Biochemist: The target is an HTH AraC/XylS-type domain-containing protein from an uncultured Woeseiaceae bacterium, and the binder is a nanobody.

Target sequence: MKHGGDFIDSLNRVLGQSYTTSTLSVSQMAARMRISERQLQRRVKALTGLSPKQYLRRYRLEQSLVYLRDGVPVGEVAKAAGFSSHAYFTSCFKAEFGATPSRFQQGCR

Starting nanobody: EVQLVESGGGLVQAGESLRLSCAASGSIESFSFLGWYRQPPGKQREGVAAILNGGYLVYAESVKGRFAISKANAKNTVYLQMNSLRPEDTAVYYCKVSNIAVSYWGQGTQVTVSS

The two are predicted to dock like this:
């Protein structure tokens, strides 16, 4: 088993290759990490305080910041970041960062 | 730190093609955004095309179907194939790579399309 920092680094590499797939499941994340779902849930919670599903959502939101900063049209960002719904993306983004994606992008200019 | 050098610009006639290259001094694999921008004479810089993580491609509406962005990770290079060029495509073209922590810009290459 890798160190805690090594585990998160491995998880981020797996997510970097797959987060854009909106149907990515916790079982698929665990399979790519070559561990059980139970172990994935336990390790992610212990290291981050989040469930794997919450961790993936946060990961997608952080990637969307890069896209917005770089001028990707707001209408493209939800799908590009792996969200299946623009409305859900906007709600999660606002809850996480305190502004809508559109407002955030305007502030980057 | 990564340096970007664009090349492949020049003067061409309307309807012709150009291929731009953006050579990076280091690996481009750690960037979640690889993109091209352009600045037309007297206008603000605008996004042209980008490769996002997972291979997701974004194009400005004005270039869809004419331009194609691509990359070669082994060569640390991003490309922009520009077909069916028009006078309004005249601009300085810039390459940008970025992730959450950093962004790097190239110095630009001039593309001039005469009628």
């Amino acid at each position: 088993m890798k160190h805690g920092g090594d585990f998160i680094d491995s998880l981020n590499r797996v997510l970097g290759q797959s987060y854009t797939t909106s149907t990515l499941s916790v079982s698929q994340m665990a399979a790519r990490m070559r561990i059980s779902e139970r172990q994935l849930q336990r390790r992610v919670k212990a290291l981050t305080g989040l469930s794997p599903k919450q961790y993936l959502r946060r990961y997608r939101l952080e990637q969307s910041l890069v896209y917005l900063r770089d001028g990707v049209p707001v209408g493209e960002v939800a799908k590009a970041a792996g969200f299946s719904s623009h409305a859900y993306f906007t709600s999660c983004f606002k809850a996480e960062f305190g502004a809508t994606p559109s407002r955030f992008q305007q502030g980057c200019r | 730190e990564v340096q970007l050098v664009e090349s492949g610009g020049g003067l061409v006639q309307a309807g012709e093609s150009l291929r731009l290259s953006c050579a990076a001094s280091g690996s481009i694999e750690s960037f979640s955004f690889l993109g091209w921008y352009r600045q037309p004479p007297g206008k603000q810089r605008e996004g042209v095309a980008a490769i996002l993580n997972g291979g997701y491609l974004v194009y400005a509406e004005s270039v869809k179907g004419r331009f194609a962005i691509s990359k070669a990770n082994a060569k640390n290079t991003v490309y922009l194939q520009m077909n069916s060029l028009r006078p309004e495509d005249t601009a300085v073209y810039y390459c940008k790579v970025s992730n959450i922590a950093v962004s790097y810009w190239g110095q630009g290459t001039q593309v001039t399309v005469s009628s």

How does the starting design sit?

Structural biologist: All structures and binding outcomes here are computed by a model, not measured. Numbering runs sequentially along each chain, not by an antibody scheme. The nanobody covers a mostly helical surface around the target's Asp70, which meets Phe33 of CDR1, Tyr37 of the framework, and Lys96 and Ser98 of CDR3. CDR2 stretches from the target's Tyr19 across Tyr67 and Val72 to Glu76, Lys79 and Ala80, while CDR3 also touches its Val66 and Arg69.

Biochemist: What does Ser103Asp do in CDR3?

Structural biologist: Predicted binding is weaker. The binder's serine only grazes the target's Arg69 and Asp70. Aspartate puts a negative charge near Asp70, and repulsion probably outweighs any attraction to Arg69. The starting design remains the parent sequence, the one we build on.

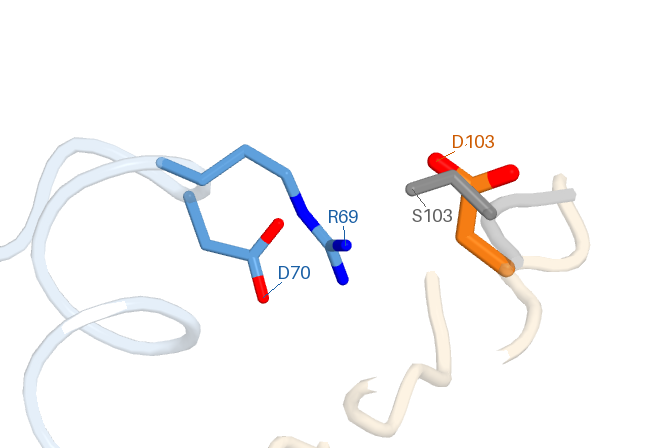
Ser103Asp beside Arg69 and Asp70, with the old side chain in gray, the new one in orange and target residues in blue. In every panel, a dashed line is a polar contact in that particular model; the description keeps to bonds found in a majority of the models.

Biochemist: What about Leu52Pro in CDR2?

Structural biologist: That variant is far less likely to bind, by the model. Leucine rests against the target's Tyr67 and Val72, whereas the proline variant has no reliable placement. Proline may both remove hydrophobic contact and distort the backbone, so Leu52 stays.

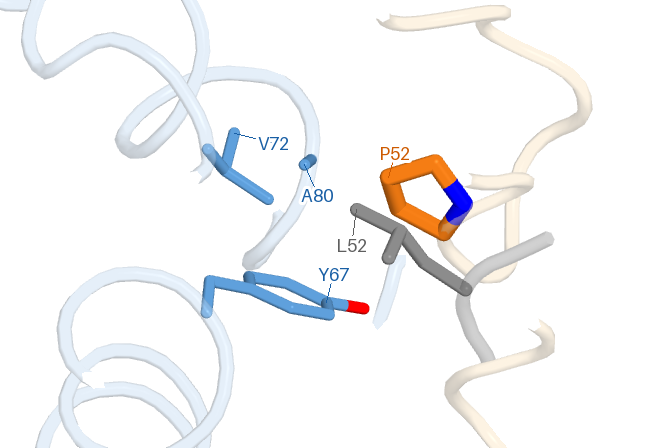
Leu52Pro with the target's Tyr67, Val72 and Ala80.

Biochemist: And Asn53Phe+Ser98Lys, in CDR2 and CDR3?

Structural biologist: The pair is predicted to be very harmful and is dropped. In the parent sequence, Asn53 touches the target's Tyr19 and makes a backbone hydrogen bond with Tyr67, while Ser98 hydrogen-bonds to Asp70. Both replacements are bulkier and might crowd the interface, but with no dependable pose, neither can be singled out.

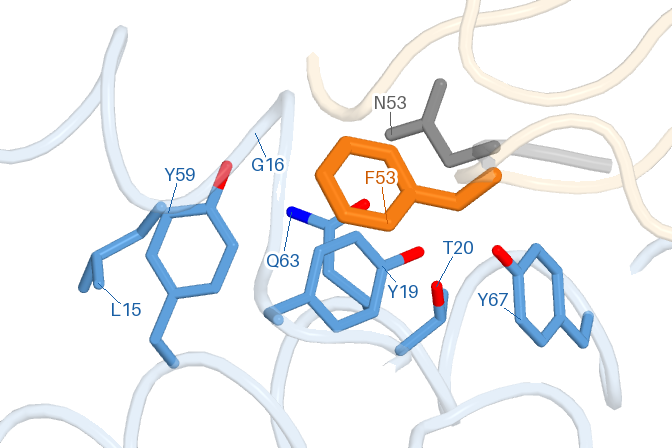
Asn53Phe laid onto the parent's pose, near the target's Tyr19, Gln63 and Tyr67.

Biochemist: How does Ile100Leu fare in CDR3?

Structural biologist: Predicted binding is stronger, and this becomes the parent sequence. Isoleucine contacts the target's Val66 and makes a backbone hydrogen bond with Arg69. That bond is absent in this model, but leucine reaches Glu62 and Leu65 as well as Val66. Branching farther from the backbone seems to let it cover more of the helix.

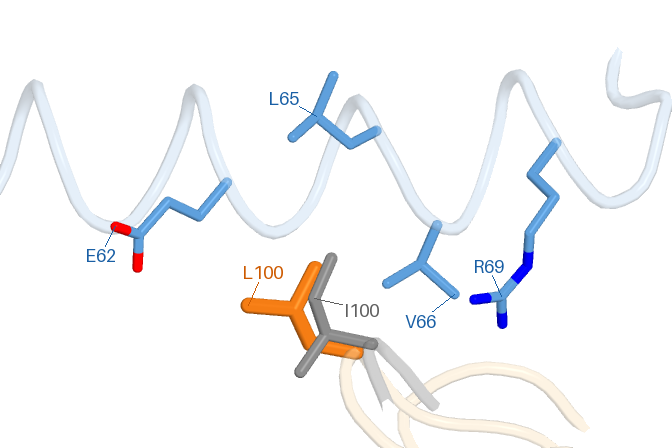
Ile100Leu with the target's Glu62, Leu65, Val66 and Arg69.

Biochemist: What happens with Tyr56Phe in CDR2?

Structural biologist: It weakens predicted binding. Phenylalanine still lies against the target's Lys79 and Ala80, but lacks the hydroxyl that hydrogen-bonds to Glu76. Since the hydroxyl is the only chemical difference, that bond probably matters, and we keep tyrosine.

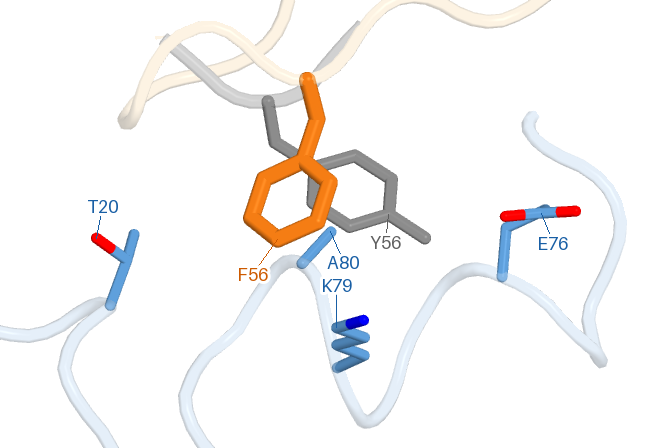
Tyr56Phe with the target's Glu76, Lys79 and Ala80.

Biochemist: Take Ser32Asn+Phe33Leu+Asn53Gly+Gly54Pro, across CDR1 and CDR2.

Structural biologist: Together they are predicted to be helpful, and all carry forward. In CDR1, Asn32 retains serine's hydrogen bond to the target's Gln63 and adds contact with Val66, while Leu33 stays against Asp70 but lets go of Val72.

In CDR2, Gly53 keeps the backbone bond to Tyr67 and gives up Tyr19. Pro54 now nestles against the target's Gln17, Tyr19 and Thr20, where glycine only brushed Thr20. The binder's Val58 also picks up contact with Glu76. A flexible glycine beside a rigid proline may shape the loop to this surface, though the credit belongs to the set.

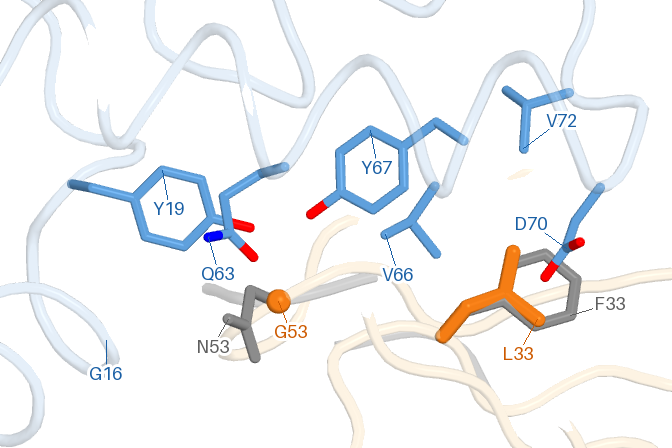
Asn53Gly and Phe33Leu with target residues including Tyr19, Val66, Tyr67, Asp70 and Val72.

Biochemist: What of Leu33Asn+Leu52Ser+Tyr56Arg+Leu100Phe, which spans all three loops?

Structural biologist: Predicted binding is much weaker, so the parent sequence stands. There, Leu33 touches the target's Asp70, Leu52 covers Tyr67, Val72 and Ala80, and Tyr56 bonds to Glu76. Leu100 lies along Glu62, Leu65 and Val66, with its backbone bond to Arg69 restored. The variant disturbs all these positions and cannot be placed with confidence. Trading leucines for small polar residues plausibly costs packing, but the cause is unresolved.

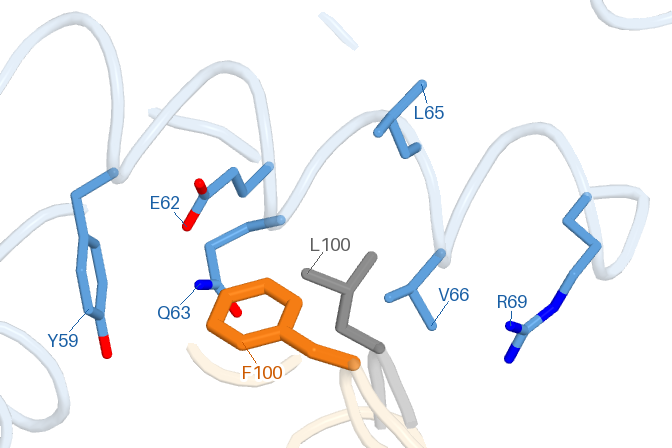
Leu100Phe laid onto the parent's pose, near the target's Glu62, Leu65, Val66 and Arg69.

Biochemist: Back in CDR3, what does Ser103Ala do?

Structural biologist: By the model, it is less likely to bind. In the current parent sequence, Ser103 hydrogen-bonds to the target's Arg69, while alanine makes no lasting contact. Serine stays, apparently because it offers a polar group without putting a negative charge beside Asp70.

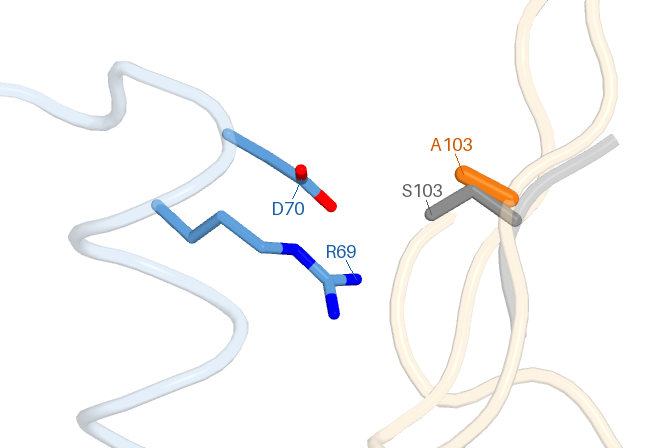
Ser103Ala with the target's Arg69 and Asp70.

Biochemist: And Val58Met+Asn99Tyr, in CDR2 and CDR3?

Structural biologist: This combination is predicted to do a great deal of harm and is set aside. The binder's Val58 sits against the target's Val72 and Glu76, and Asn99 makes a backbone hydrogen bond with Arg69. The variant yields no trustworthy pose, so contacts cannot tell us which edit is responsible.

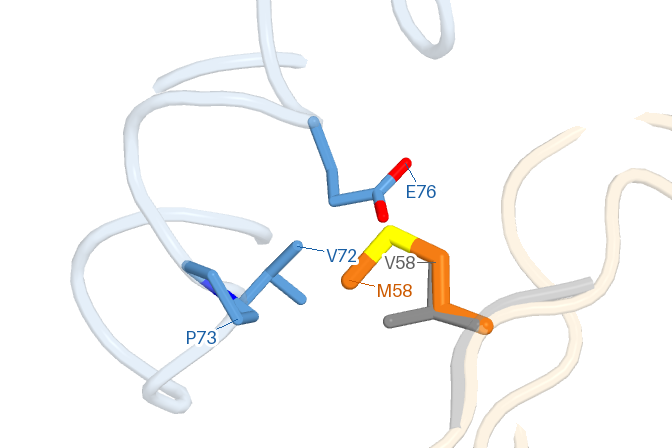
Val58Met laid onto the parent's pose, near the target's Val72, Pro73 and Glu76.

Biochemist: How about Pro54Thr+Ser98Tyr+Val102Thr+Ser103Ile?

Structural biologist: Predicted binding falls sharply, and none is kept. The edits remove the proline that meets the target's Gln17, Tyr19 and Thr20, along with the serines that bond to Asp70 and Arg69. The binder's Val102 has only a glancing contact with Arg69. The losses may add up, but the model finds no convincing arrangement to show it.

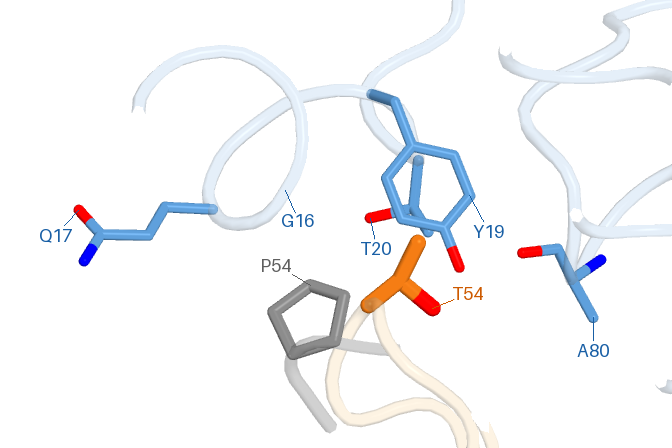
Pro54Thr laid onto the parent's pose, near the target's Gln17, Tyr19 and Thr20.

Biochemist: What comes of Gly53Phe+Tyr56Asn, both in CDR2?

Structural biologist: The model makes it far less likely to bind, and the parent sequence is unchanged. Gly53 lies close enough to the target's Tyr67 for a backbone hydrogen bond, so a ring there may not fit. Asparagine at 56 may be too short to replace tyrosine against Glu76, Lys79 and Ala80. Both are guesses, since the variant's placement is uncertain.

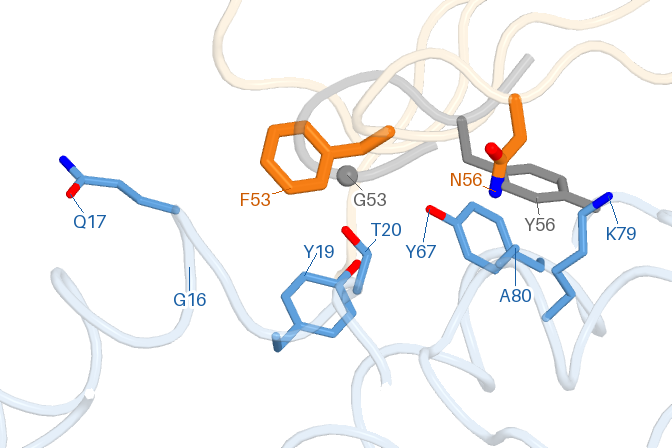
Gly53Phe and Tyr56Asn with target residues including Tyr19, Tyr67, Lys79 and Ala80.

Biochemist: What does Asn32Pro do in CDR1?

Structural biologist: It is predicted to be harmful. Proline preserves contact with the target's Val66 but loses the hydrogen bond to Gln63. Serine and asparagine both supply that bond, which suggests this position needs a polar group. Asn32 is retained.

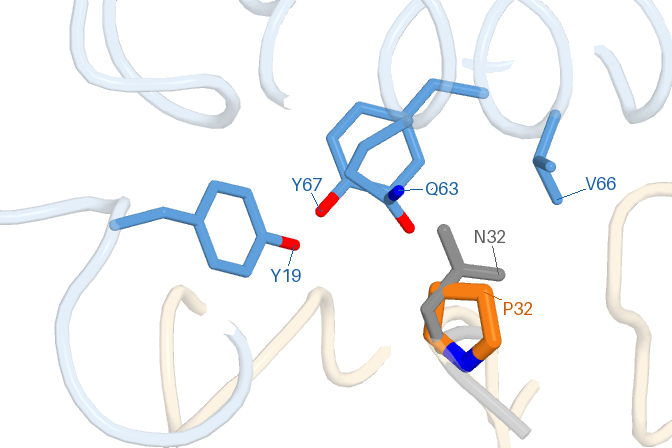
Asn32Pro with the target's Tyr19, Gln63, Val66 and Tyr67.

Biochemist: And Tyr56Trp?

Structural biologist: Predicted binding is far weaker, so tyrosine stays. Like phenylalanine, tryptophan touches the target's Lys79 and Ala80 but misses the hydrogen bond to Glu76. An aromatic ring alone appears insufficient. The larger penalty could reflect tryptophan's bulk, though the contacts do not explain it.

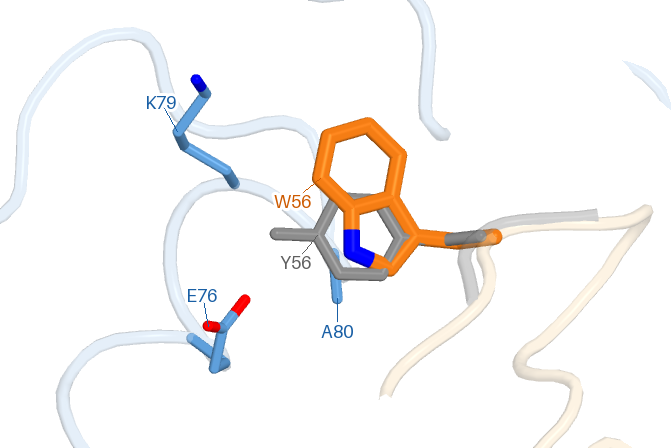
Tyr56Trp with the target's Glu76, Lys79 and Ala80.

Biochemist: Where does Val58Glu+Ser98Met leave us?

Structural biologist: With much weaker predicted binding and the same parent sequence. Valine at 58 touches the target's Val72 and Glu76, so glutamate would bring like charges together. Methionine at 98 cannot reproduce serine's hydrogen bond to Asp70. Either could hurt, and there is no credible pose to help separate them.

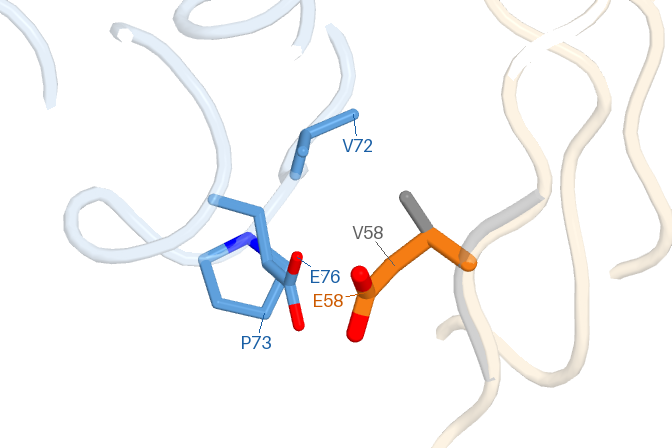
Val58Glu laid onto the parent's pose, near the target's Val72, Pro73 and Glu76.

Biochemist: What about Asn99Asp in CDR3?

Structural biologist: The variant is less likely to bind, by the model, and Asn99 remains. Both residues make the backbone hydrogen bond with the target's Arg69, so the contacts offer no explanation. An extra negative charge may be unwelcome facing a surface that includes Glu62 and Asp70.

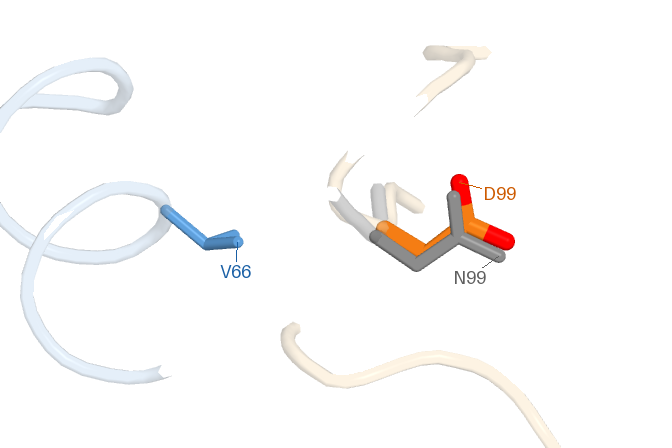
Asn99Asp with the target's Val66.

Biochemist: How does Gly55Asp+Val58Arg fare in CDR2?

Structural biologist: Predicted binding is stronger, and both edits enter the parent sequence. Arg58 keeps valine's contact with the target's Val72 and forms a salt bridge with Glu76. Asp55 just skims Thr20, where glycine had no steady contact.

Other contacts shift too. The binder's Asn32 gains packing and a backbone hydrogen bond with Tyr67, and Leu33 reaches Val66. Meanwhile, Tyr37 loses its bond to the backbone of Asp70, Ser98 its bond to Asp70, and Ser103 its bond to Arg69. The salt bridge is a plausible source of the gain, but neither edit is tested alone.

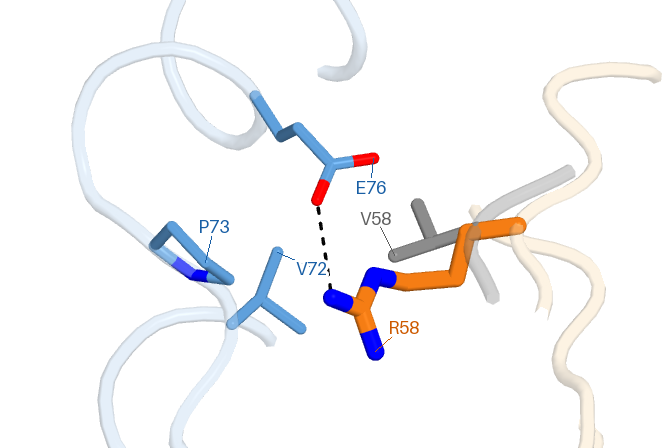
Val58Arg with the target's Val72, Pro73 and Glu76.

Biochemist: Which design comes out best overall?

Structural biologist: The one carrying Ser32Asn+Phe33Leu+Asn53Gly+Gly54Pro+Gly55Asp+Val58Arg+Ile100Leu. Its predicted binding is far stronger than the starting design's, and its interface is modelled with confidence.

Final nanobody: EVQLVESGGGLVQAGESLRLSCAASGSIESFNLLGWYRQPPGKQREGVAAILGPDYLRYAESVKGRFAISKANAKNTVYLQMNSLRPEDTAVYYCKVSNLAVSYWGQGTQVTVSS

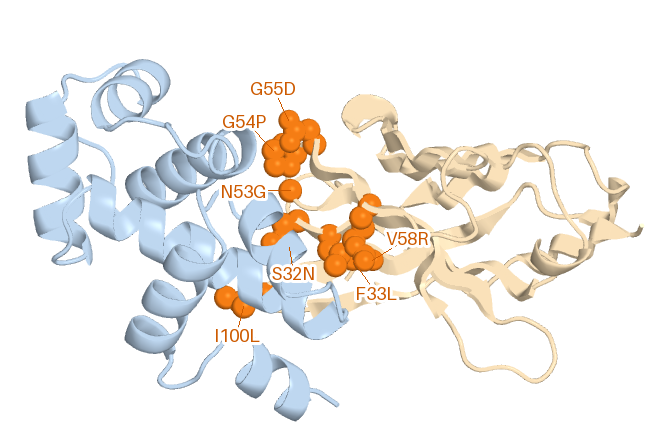
The whole final complex, with the target in pale blue, the binder in pale orange and side chains that differ from the start as orange spheres.

Biochemist: So what does this target want from a binder?

Structural biologist: The predictions favor leucines at binder positions 33, 52 and 100, covering the target's Leu65, Val66, Tyr67 and Val72, with polar partners around them. Tyrosine at 56 has the clearest support, laying its ring on Lys79 and Ala80 while bonding to Glu76. Position 32 suits a hydrogen-bonding side chain facing Gln63. Lys96 forms a salt bridge with Asp70, and Tyr37 still hydrogen-bonds to that residue in the final model, though neither is varied. Backbone bonds from positions 99 and 100 hold Arg69.

The predictions also favor Gly53 and Pro54 near the target's Tyr67 and Tyr19, and a positive side chain at 58 facing Glu76, although these arrive within combinations. They disfavor proline at 32 or 52, other aromatics at 56, aspartate at 99 or 103, and alanine at 103. Bulky residues at 53 or 98 and glutamate at 58 appear only in poorly predicted combinations, so they are best avoided, with less certainty about each.